The target is an FHA domain protein from Streptosporangiales, possibly one domain of a longer chain, and the starting design is an antibody Fv.

Target sequence: MNEVGRGGARWRAIVGADPAYYQYMVDQGMLDPERIVFPVGLRRRGVPLEGERVRVGRGNRARGLVPEIDLGGTGGDPAVSQIHAVLLARPGGTWVLIDPGSTNGTTINGTADPIGRDVAVPLNDGDRIYLGAWTVIILQKGWSR

Starting design: VH: QVQLVQSGGGVVQPGRSLKLSCLASGYTFKRYIMNWVKQRPGRGLEWIGRIGPKNDKTHYNQDFKDRFTISRDKSKNTLYLQMNSLRPEDTAVYYCARRDMPYLGDWGQGTLVTVSS VL: DIQMTQSPSTLSASVGDRVTITCKASENIDTQLSWYQQKPGKAPKLLIYGASLLYTGVPSRFSGSGSGTDFTLTISSLQPDDFATYYCGQAYPYPFTFGQGTKVEVK

Computed backbone of the complex, before any changes:
Amino acid sequence: MNEVGRGGARWRAIVGADPAYYQYMVDQGMLDPERIVFPVGLRRRGVPLEGERVRVGRGNRARGLVPEIDLGGTGGDPAVSQIHAVLLARPGGTWVLIDPGSTNGTTINGTADPIGRDVAVPLNDGDRIYLGAWTVIILQKGWSR
Amino acid sequence: QVQLVQSGGGVVQPGRSLKLSCLASGYTFKRYIMNWVKQRPGRGLEWIGRIGPKNDKTHYNQDFKDRFTISRDKSKNTLYLQMNSLRPEDTAVYYCARRDMPYLGDWGQGTLVTVSS
Amino acid sequence: DIQMTQSPSTLSASVGDRVTITCKASENIDTQLSWYQQKPGKAPKLLIYGASLLYTGVPSRFSGSGSGTDFTLTISSLQPDDFATYYCGQAYPYPFTFGQGTKVEVK
Repeated sequence: MNEVGRGGARWRAIVGADPAYYQYMVDQGMLDPERIVFPVGLRRRGVPLEGERVRVGRGNRARGLVPEIDLGGTGGDPAVSQIHAVLLARPGGTWVLIDPGSTNGTTINGTADPIGRDVAVPLNDGDRIYLGAWTVIILQKGWSR
Repeated sequence: QVQLVQSGGGVVQPGRSLKLSCLASGYTFKRYIMNWVKQRPGRGLEWIGRIGPKNDKTHYNQDFKDRFTISRDKSKNTLYLQMNSLRPEDTAVYYCARRDMPYLGDWGQGTLVTVSS
Repeated sequence: DIQMTQSPSTLSASVGDRVTITCKASENIDTQLSWYQQKPGKAPKLLIYGASLLYTGVPSRFSGSGSGTDFTLTISSLQPDDFATYYCGQAYPYPFTFGQGTKVEVK
């Protein structure tokens, strides 16, 4: 079995809650803060990007759908679609972001306009993906020599 | 291409009122959060407040809340700042700015307001 | 309200110098920190947001770092166009607040 990451660096996703993004969503009128409360104290977690496809979403546990970046369940982001975004590996060890048709859209690096449906967006070290009511995913090119 | 063109400034006496305008183009004006920022000569930037797309809901810096009102006319793509009971310390350049998530990415050219007797 | 304190207030530098400006927040703001450049008679221009993310069209000689309360803007090799006043600003929580500015001027 050949190792994933041929062509260099290993990547991971740092998943967390972003209070500025949450406040923006409230200000934009996209969520009701009385219904969706910011998860104070939620810790960031690292998820290695492995294989050719990493799904991001709330999933559907009753039907056995568990995304590789799981944003569902207790403490999950209720404004995230079952499969909200997909990270795809590319030759040369880079990754692209695709939104396959999420309900609330996906933004990158703080721009207000969502990425296009099914449009491949190249990812770089330090890129920030925003989705749901408060979720940020920070791309990290983690590297040992 | 986002453009914010400001007008309505000038020299006014203390106690008077003034309404500043910010004409927006190059984007869907009604969908974006808009802000006003004050800059006094030799001083830094002060955020006045913002107006959001849902029901034109506003939020103000408390320092300005009692005398300044933000509004907009979506049919004219124009943002307004109503300034009442002007004081000499209100002498400043006033900027409108479009908020793009947690930062102010597009700014108008600024409008000078001078309050002097 | 969160107070933002910049250092230094004024900095004299030559083209080619490495320039470092610091900004301290009075409370933890995670990475909710932006840097703006302003030239006389002009509006501020956004350079860096999220503490370290380069805004579209900004030259790669600009970089930002830090989290929590301590932040740094670095210009790796100062160019003639970079003589300006720089402001840090925070955008969470309300009210938005800014540092007092750092003027970078010709030595």

Heavy- and light-chain residues carry the prefixes H: and L:, target residues carry none, and numbering is sequential along each chain. All structures and effects on binding come from a prediction model, so they are plausible estimates and not measurements.

The Fv lies across the target's helical stretch around A20 to Q28 and its loop from N109 to D113. H:R50 and H:R99 form salt bridges with D27, L:Y94 hydrogen-bonds to it, and H:I33 rests against it and Y24. In CDR-H3, H:M101 sits among Y21, Y24, G110 and Y130, while H:D100 and H:Y103 bond to the loop's backbone. The light chain also reaches D18, N109 and R128. Each variant is made from, and compared with, the best design so far, called the parent.

## Variant 1

L:Y92A + L:Y94L gives a large predicted loss. In the parent, these CDR-L3 tyrosines cover P19, A20, Q23 and D27. The swaps remove both rings and the hydroxyl that bonds to D27. The model cannot place the variant reliably, so its contacts are unknown and neither swap can be singled out.

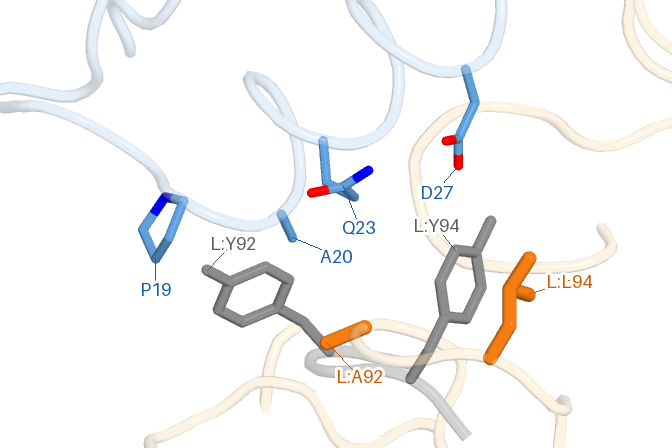
L:Y92A + L:Y94L near P19, A20, Q23 and D27, with old side chains in gray, new ones in orange and target residues in blue. Each close-up shows one of several predicted models, with close polar atoms joined by dashes; some don't hold up in repeat predictions, and the text doesn't count them.

## Variant 2

H:Y103E + L:T31V is predicted to be harmful. The glutamate loses the tyrosine's packing and hydrogen bond at G110. Valine, lacking threonine's hydroxyl, only grazes R128, and the bond from the L:G50 backbone to R128 also disappears. A new contact between H:P102 and A20 apparently does not compensate.

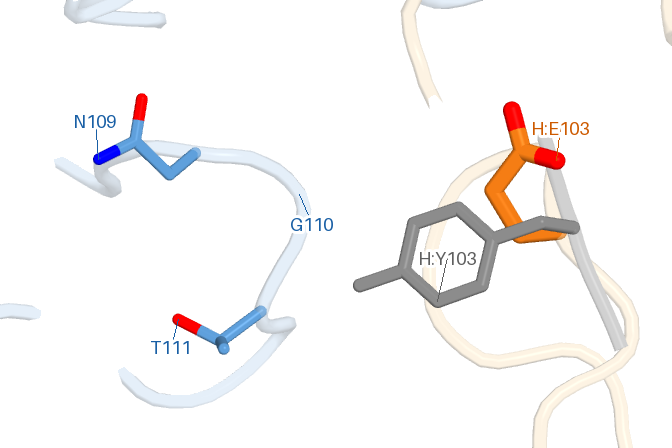
H:Y103E beside N109, G110 and T111.

## Variant 3

H:P53A + H:Y103D leaves predicted binding about the same, and the parent stays. Unlike proline, H:A53 has a backbone NH, and it bonds to the D27 backbone while still touching Q28. H:K54 gains contacts with Q28 and M30, and L:D30 pairs with R44. However, H:D103 lets go of G110 and H:R99 loses its salt bridge, so gains and losses may cancel.

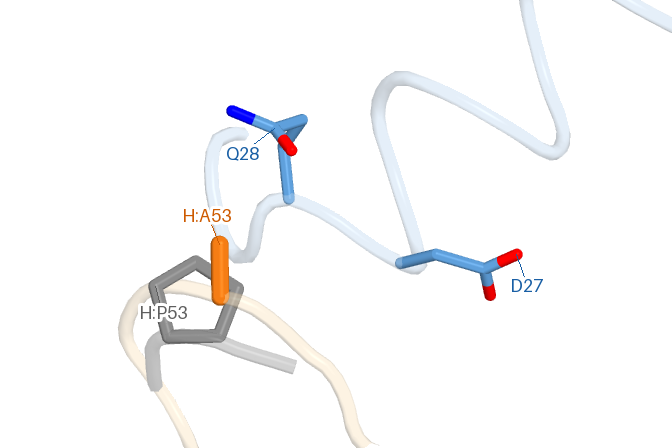
H:P53A next to D27 and Q28.

## Variant 4

H:R50L + H:G52Y brings a predicted loss. Leucine cannot replace the arginine's salt bridge with D27 and makes no lasting contact. Where glycine only brushed D27, the new CDR-H2 tyrosine bonds to it and leans on Y24, but the Fv binds in a different pose. Either the missing charge or the added bulk could be responsible.

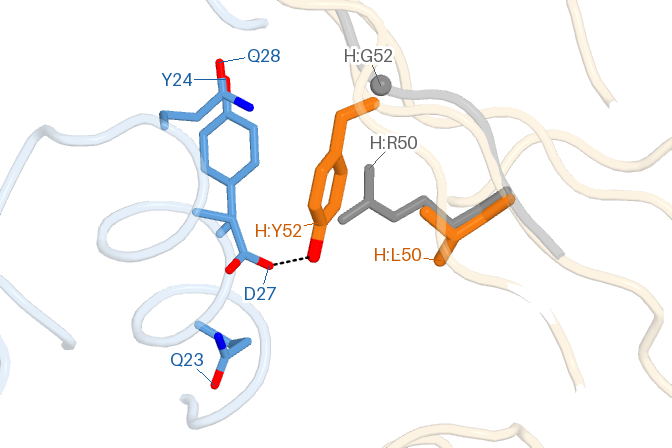
H:R50L + H:G52Y near Q23, Y24, D27 and Q28, with the old binder laid onto the new pose.

## Variant 5

On its own, L:L53Y is predicted to be harmful. The CDR-L2 leucine lies against R128. Tyrosine keeps that contact, adds a hydrogen bond and reaches G126, while L:G50 loses its backbone bond to R128. The ring may fit this edge less comfortably, though the contacts do not clearly explain the result.

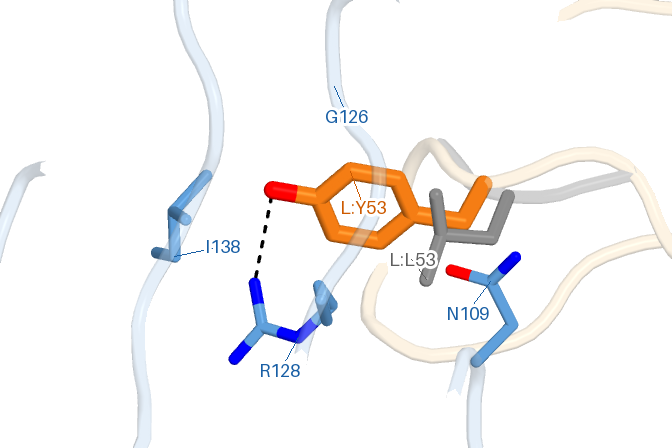
L:L53Y among N109, G126, R128 and I138.

## Variant 6

H:M101I yields a predicted gain and becomes the parent. Isoleucine keeps methionine's contacts with Y21, Y24, G110 and Y130 and adds a backbone-to-backbone hydrogen bond with G110. H:P102 now touches G110, H:Y103 bonds to the N109 backbone, and H:R98 pairs with D113. The shorter, β-branched side chain plausibly seats CDR-H3 closer to the target loop. L:Q32 leaves A20 and the L:G50 bond to R128 is lost again, so that bond appears dispensable.

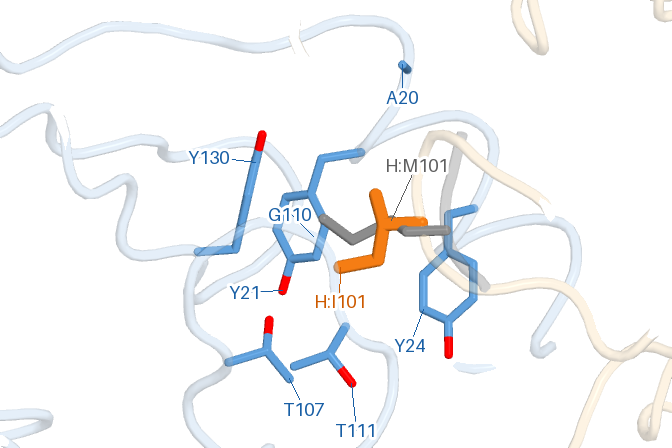
H:M101I surrounded by A20, Y21, Y24, T107, G110, T111 and Y130.

## Variant 7

H:P102F + H:Y103F is predicted to be helpful, and both swaps are carried forward. Proline touched only G110, whereas H:F102 also covers A20, Y21 and Y130, a patch well suited to a nonpolar ring. H:F103 gives up the tyrosine's bonds to the N109 and T111 backbone but lies against G110 and T111. H:I101 trades Y130 for T107 and A112.

Better nonpolar burial probably outweighs the lost bonds, the loss of the H:R98 salt bridge and a new like-charge approach of L:D30 to D18. The share of each phenylalanine is unknown.

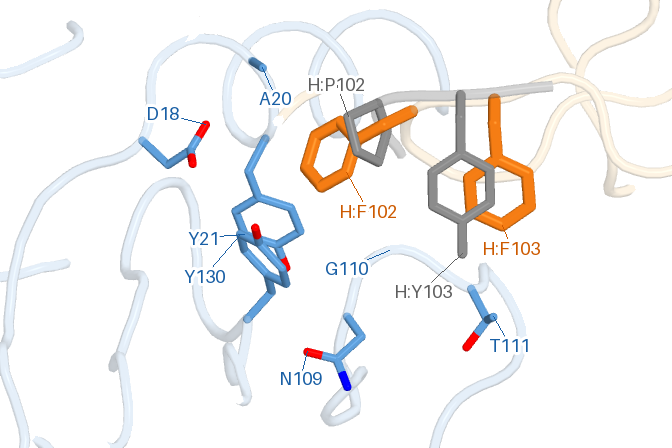
H:P102F + H:Y103F with D18, A20, Y21, N109, G110, T111 and Y130.

## Variant 8

A predicted loss follows from H:R99Y + L:L53F. H:Y99 exchanges the salt bridge to D27 for packing against Y24. L:F53 keeps the leucine's contact, now with N109, and extends to D127. The salt bridge may matter, but a ring at L:53 was also unfavorable in variant 5.

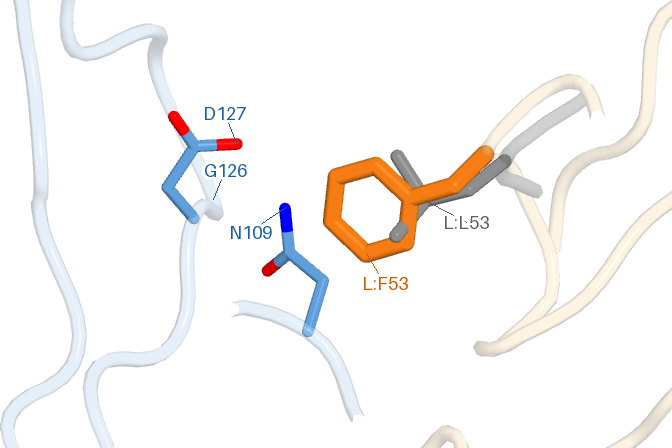
L:L53F near N109, G126 and D127.

## Variant 9

H:I33F + H:D100Q makes no clear predicted difference and is not adopted. The CDR-H1 phenylalanine adds Q28 to isoleucine's contacts with Y24 and D27. Glutamine retains the aspartate's contact with T111 and bond to the A112 backbone, but no longer packs against A112. The extra surface may be offset by lost polar links from H:R31 to Q28, H:R99 to D27 and L:Q32 to D18.

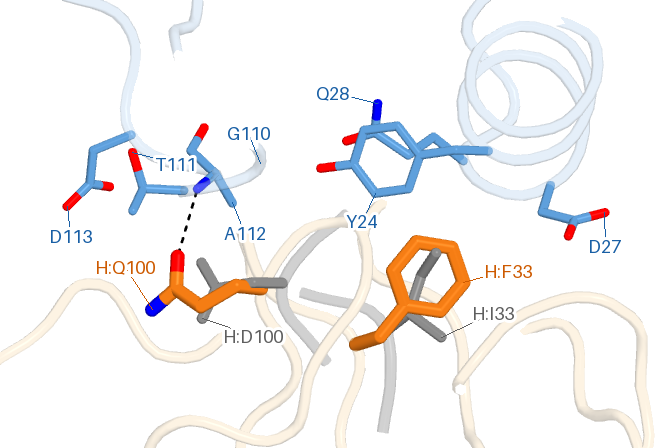
H:I33F + H:D100Q with Y24, D27, Q28 and G110 to D113.

## Variant 10

H:I101L + H:F102R is predicted to be very harmful. Leucine keeps the backbone bond to G110 but shifts from T107, T111 and A112 toward A20 and Y130. Arginine forms a salt bridge with D18 and a hydrogen bond with Y130, yet gives up the ring's packing and brings positive charge close to R128. L:Q32 also loses its bond to D18. Lost burial and repulsion are likely causes, although the leucine may contribute.

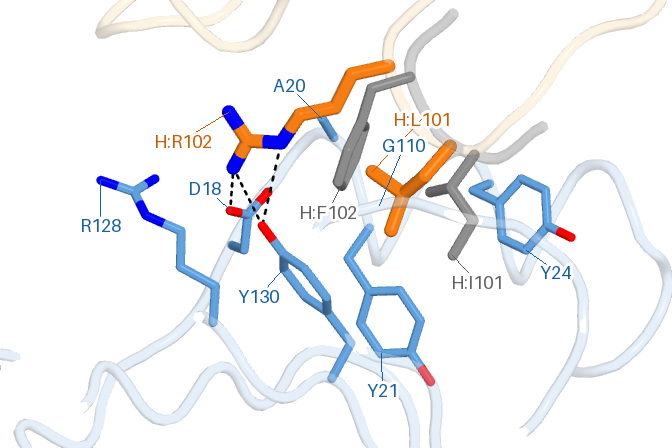
H:I101L + H:F102R among D18, A20, Y21, Y24, G110, R128 and Y130.

## Variant 11

For H:Y32A + H:F103W, the result is a predicted loss. Alanine removes the CDR-H1 hydrogen bond to D113 and leaves no contact in its place, and H:D100 slips off A112. Tryptophan adds N109 to the phenylalanine's contacts with G110 and T111. The missing tyrosine is a plausible cause, but the larger ring may also fit poorly.

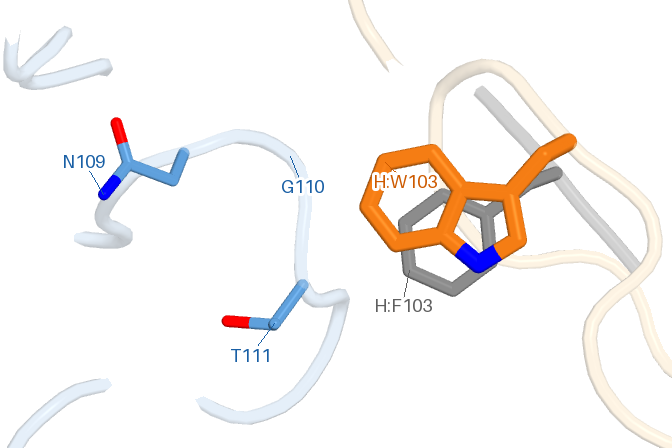
H:F103W against N109, G110 and T111.

## Variant 12

H:D100Q + L:Y92T produces a predicted gain, and the pair enters the parent. Glutamine again touches T111 and bonds to the A112 backbone, so this bond needs no negative charge. Threonine keeps only A20 from the tyrosine's contacts with P19, A20 and Q23. Hydrogen bonds from L:T31 to R128 and L:Q32 to D18 are lost.

The contacts do not account for the gain. Removing an acid near D113 or trimming CDR-L3 could help, but H:D100Q also appeared in the neutral variant 9, and neither swap is tested alone.

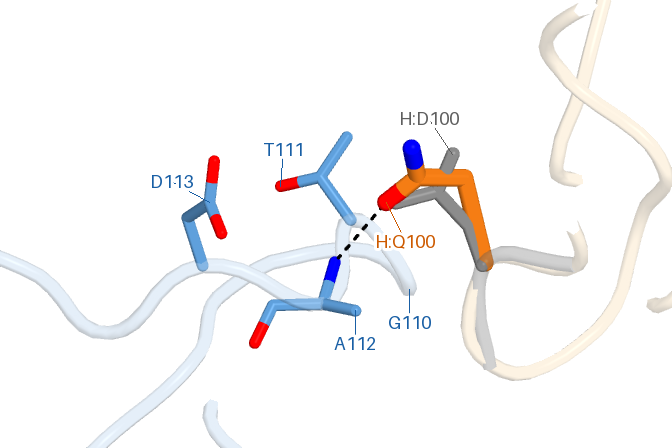
H:D100Q beside G110, T111, A112 and D113.

## Variant 13

H:I33M is predicted to be harmless but no improvement, so isoleucine stays. Like phenylalanine in variant 9, methionine keeps Y24 and D27 and reaches Q28, while H:R99 loses its salt bridge. The position seems to accept several hydrophobic side chains, with longer ones perhaps displacing that arginine.

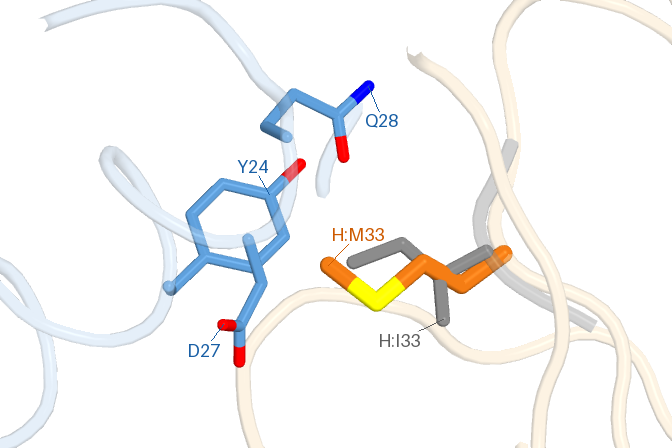
H:I33M against Y24, D27 and Q28.

## Variant 14

H:P53H + H:F103Y comes out as a predicted loss. Histidine touches Q28 much as proline does. The restored tyrosine bonds to T111 but lacks the phenylalanine's packing against G110 and T111, and both H:Q100 and L:Y49 lose contact with T111. The hydroxyl may loosen the fit around this loop, though an effect of the histidine cannot be excluded.

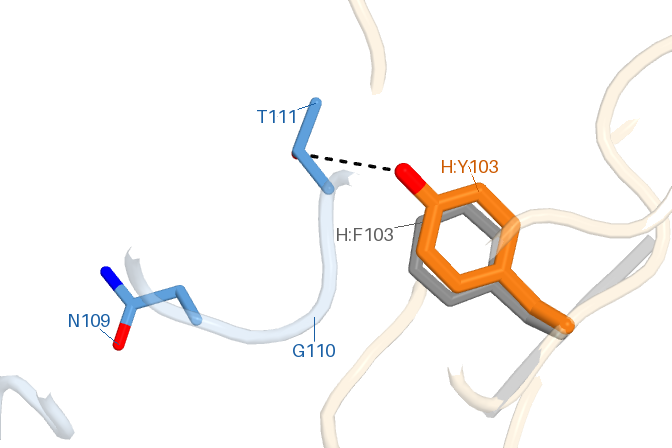
H:F103Y near N109, G110 and T111.

## Variant 15

L:T31W + L:Y94K is predicted to be harmful. Tryptophan extends the threonine's contact with R128 to R44 and I138, and L:G50 regains its bond to R128, but neighboring L:D30 loses its salt bridges to both arginines. Despite its complementary charge, lysine fails to engage D27 as the tyrosine did, and H:R50 packs less closely there. Either disruption could explain the result.

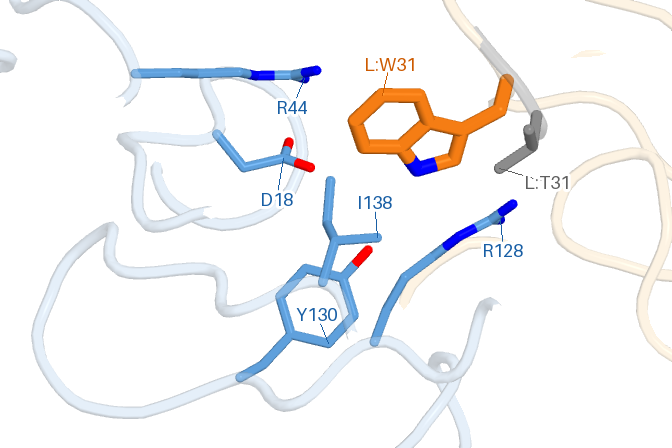
L:T31W with D18, R44, R128, Y130 and I138.

## Variant 16

With H:K30T + H:K54R, predicted binding is essentially unchanged and the parent is retained. Neither residue at H:30 engages the target. Arginine keeps the lysine's contact with G29, reaches M30 and bonds to the Q28 backbone. These additions lie at the rim, where solvent exposure probably limits their value.

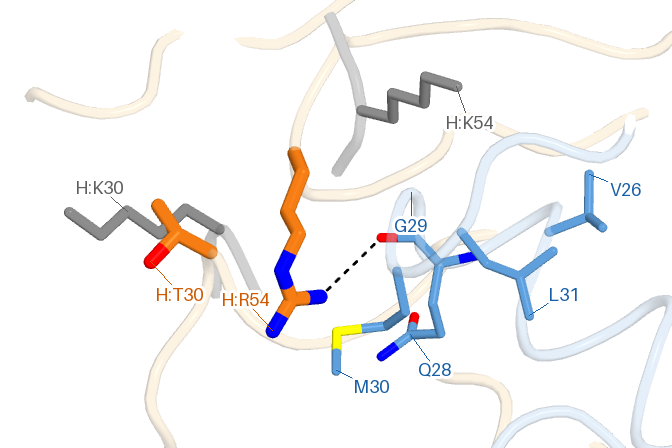
H:K30T + H:K54R near V26, Q28, G29, M30 and L31.

## Final design

The best design is variant 12, which carries H:D100Q + H:M101I + H:P102F + H:Y103F + L:Y92T. It shows a large predicted gain over the start, and its interface is modelled with confidence.

Final sequence: VH: QVQLVQSGGGVVQPGRSLKLSCLASGYTFKRYIMNWVKQRPGRGLEWIGRIGPKNDKTHYNQDFKDRFTISRDKSKNTLYLQMNSLRPEDTAVYYCARRQIFFLGDWGQGTLVTVSS VL: DIQMTQSPSTLSASVGDRVTITCKASENIDTQLSWYQQKPGKAPKLLIYGASLLYTGVPSRFSGSGSGTDFTLTISSLQPDDFATYYCGQATPYPFTFGQGTKVEVK

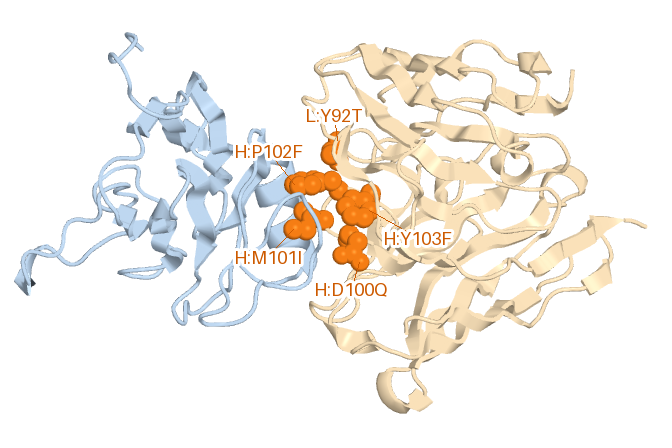
The whole final complex, with the target in pale blue, the binder in pale orange and side chains that differ from the start as orange spheres.

## What the target wants

The predictions favor a hydrophobic CDR-H3 over the surface formed by A20, Y21, Y24, Y130 and the loop around G110. Isoleucine at H:101, with its backbone bond to G110, is the only gain traced to a single swap. Phenylalanines at H:102 and H:103 are favored as a pair, and glutamine at H:100 maintains the bond to A112 alongside a small threonine at L:92.

Around this core, the predictions favor keeping the polar partners: H:R50 and L:Y94 for D27, H:Y32 for D113, and L:D30 for R44 and R128. This evidence comes from paired swaps and is less certain. H:R99 also serves D27, but its salt bridge can lapse without a net predicted loss. H:33 tolerates other hydrophobic residues, and H:30 and H:54 appear permissive.

The predictions argue against aromatic rings at L:53 and, more tentatively, against arginine at H:102 near R128, tryptophan at L:31 and removing both CDR-L3 tyrosines at once. Added contacts at the rim bring no clear predicted benefit, whereas close nonpolar fit at the center does.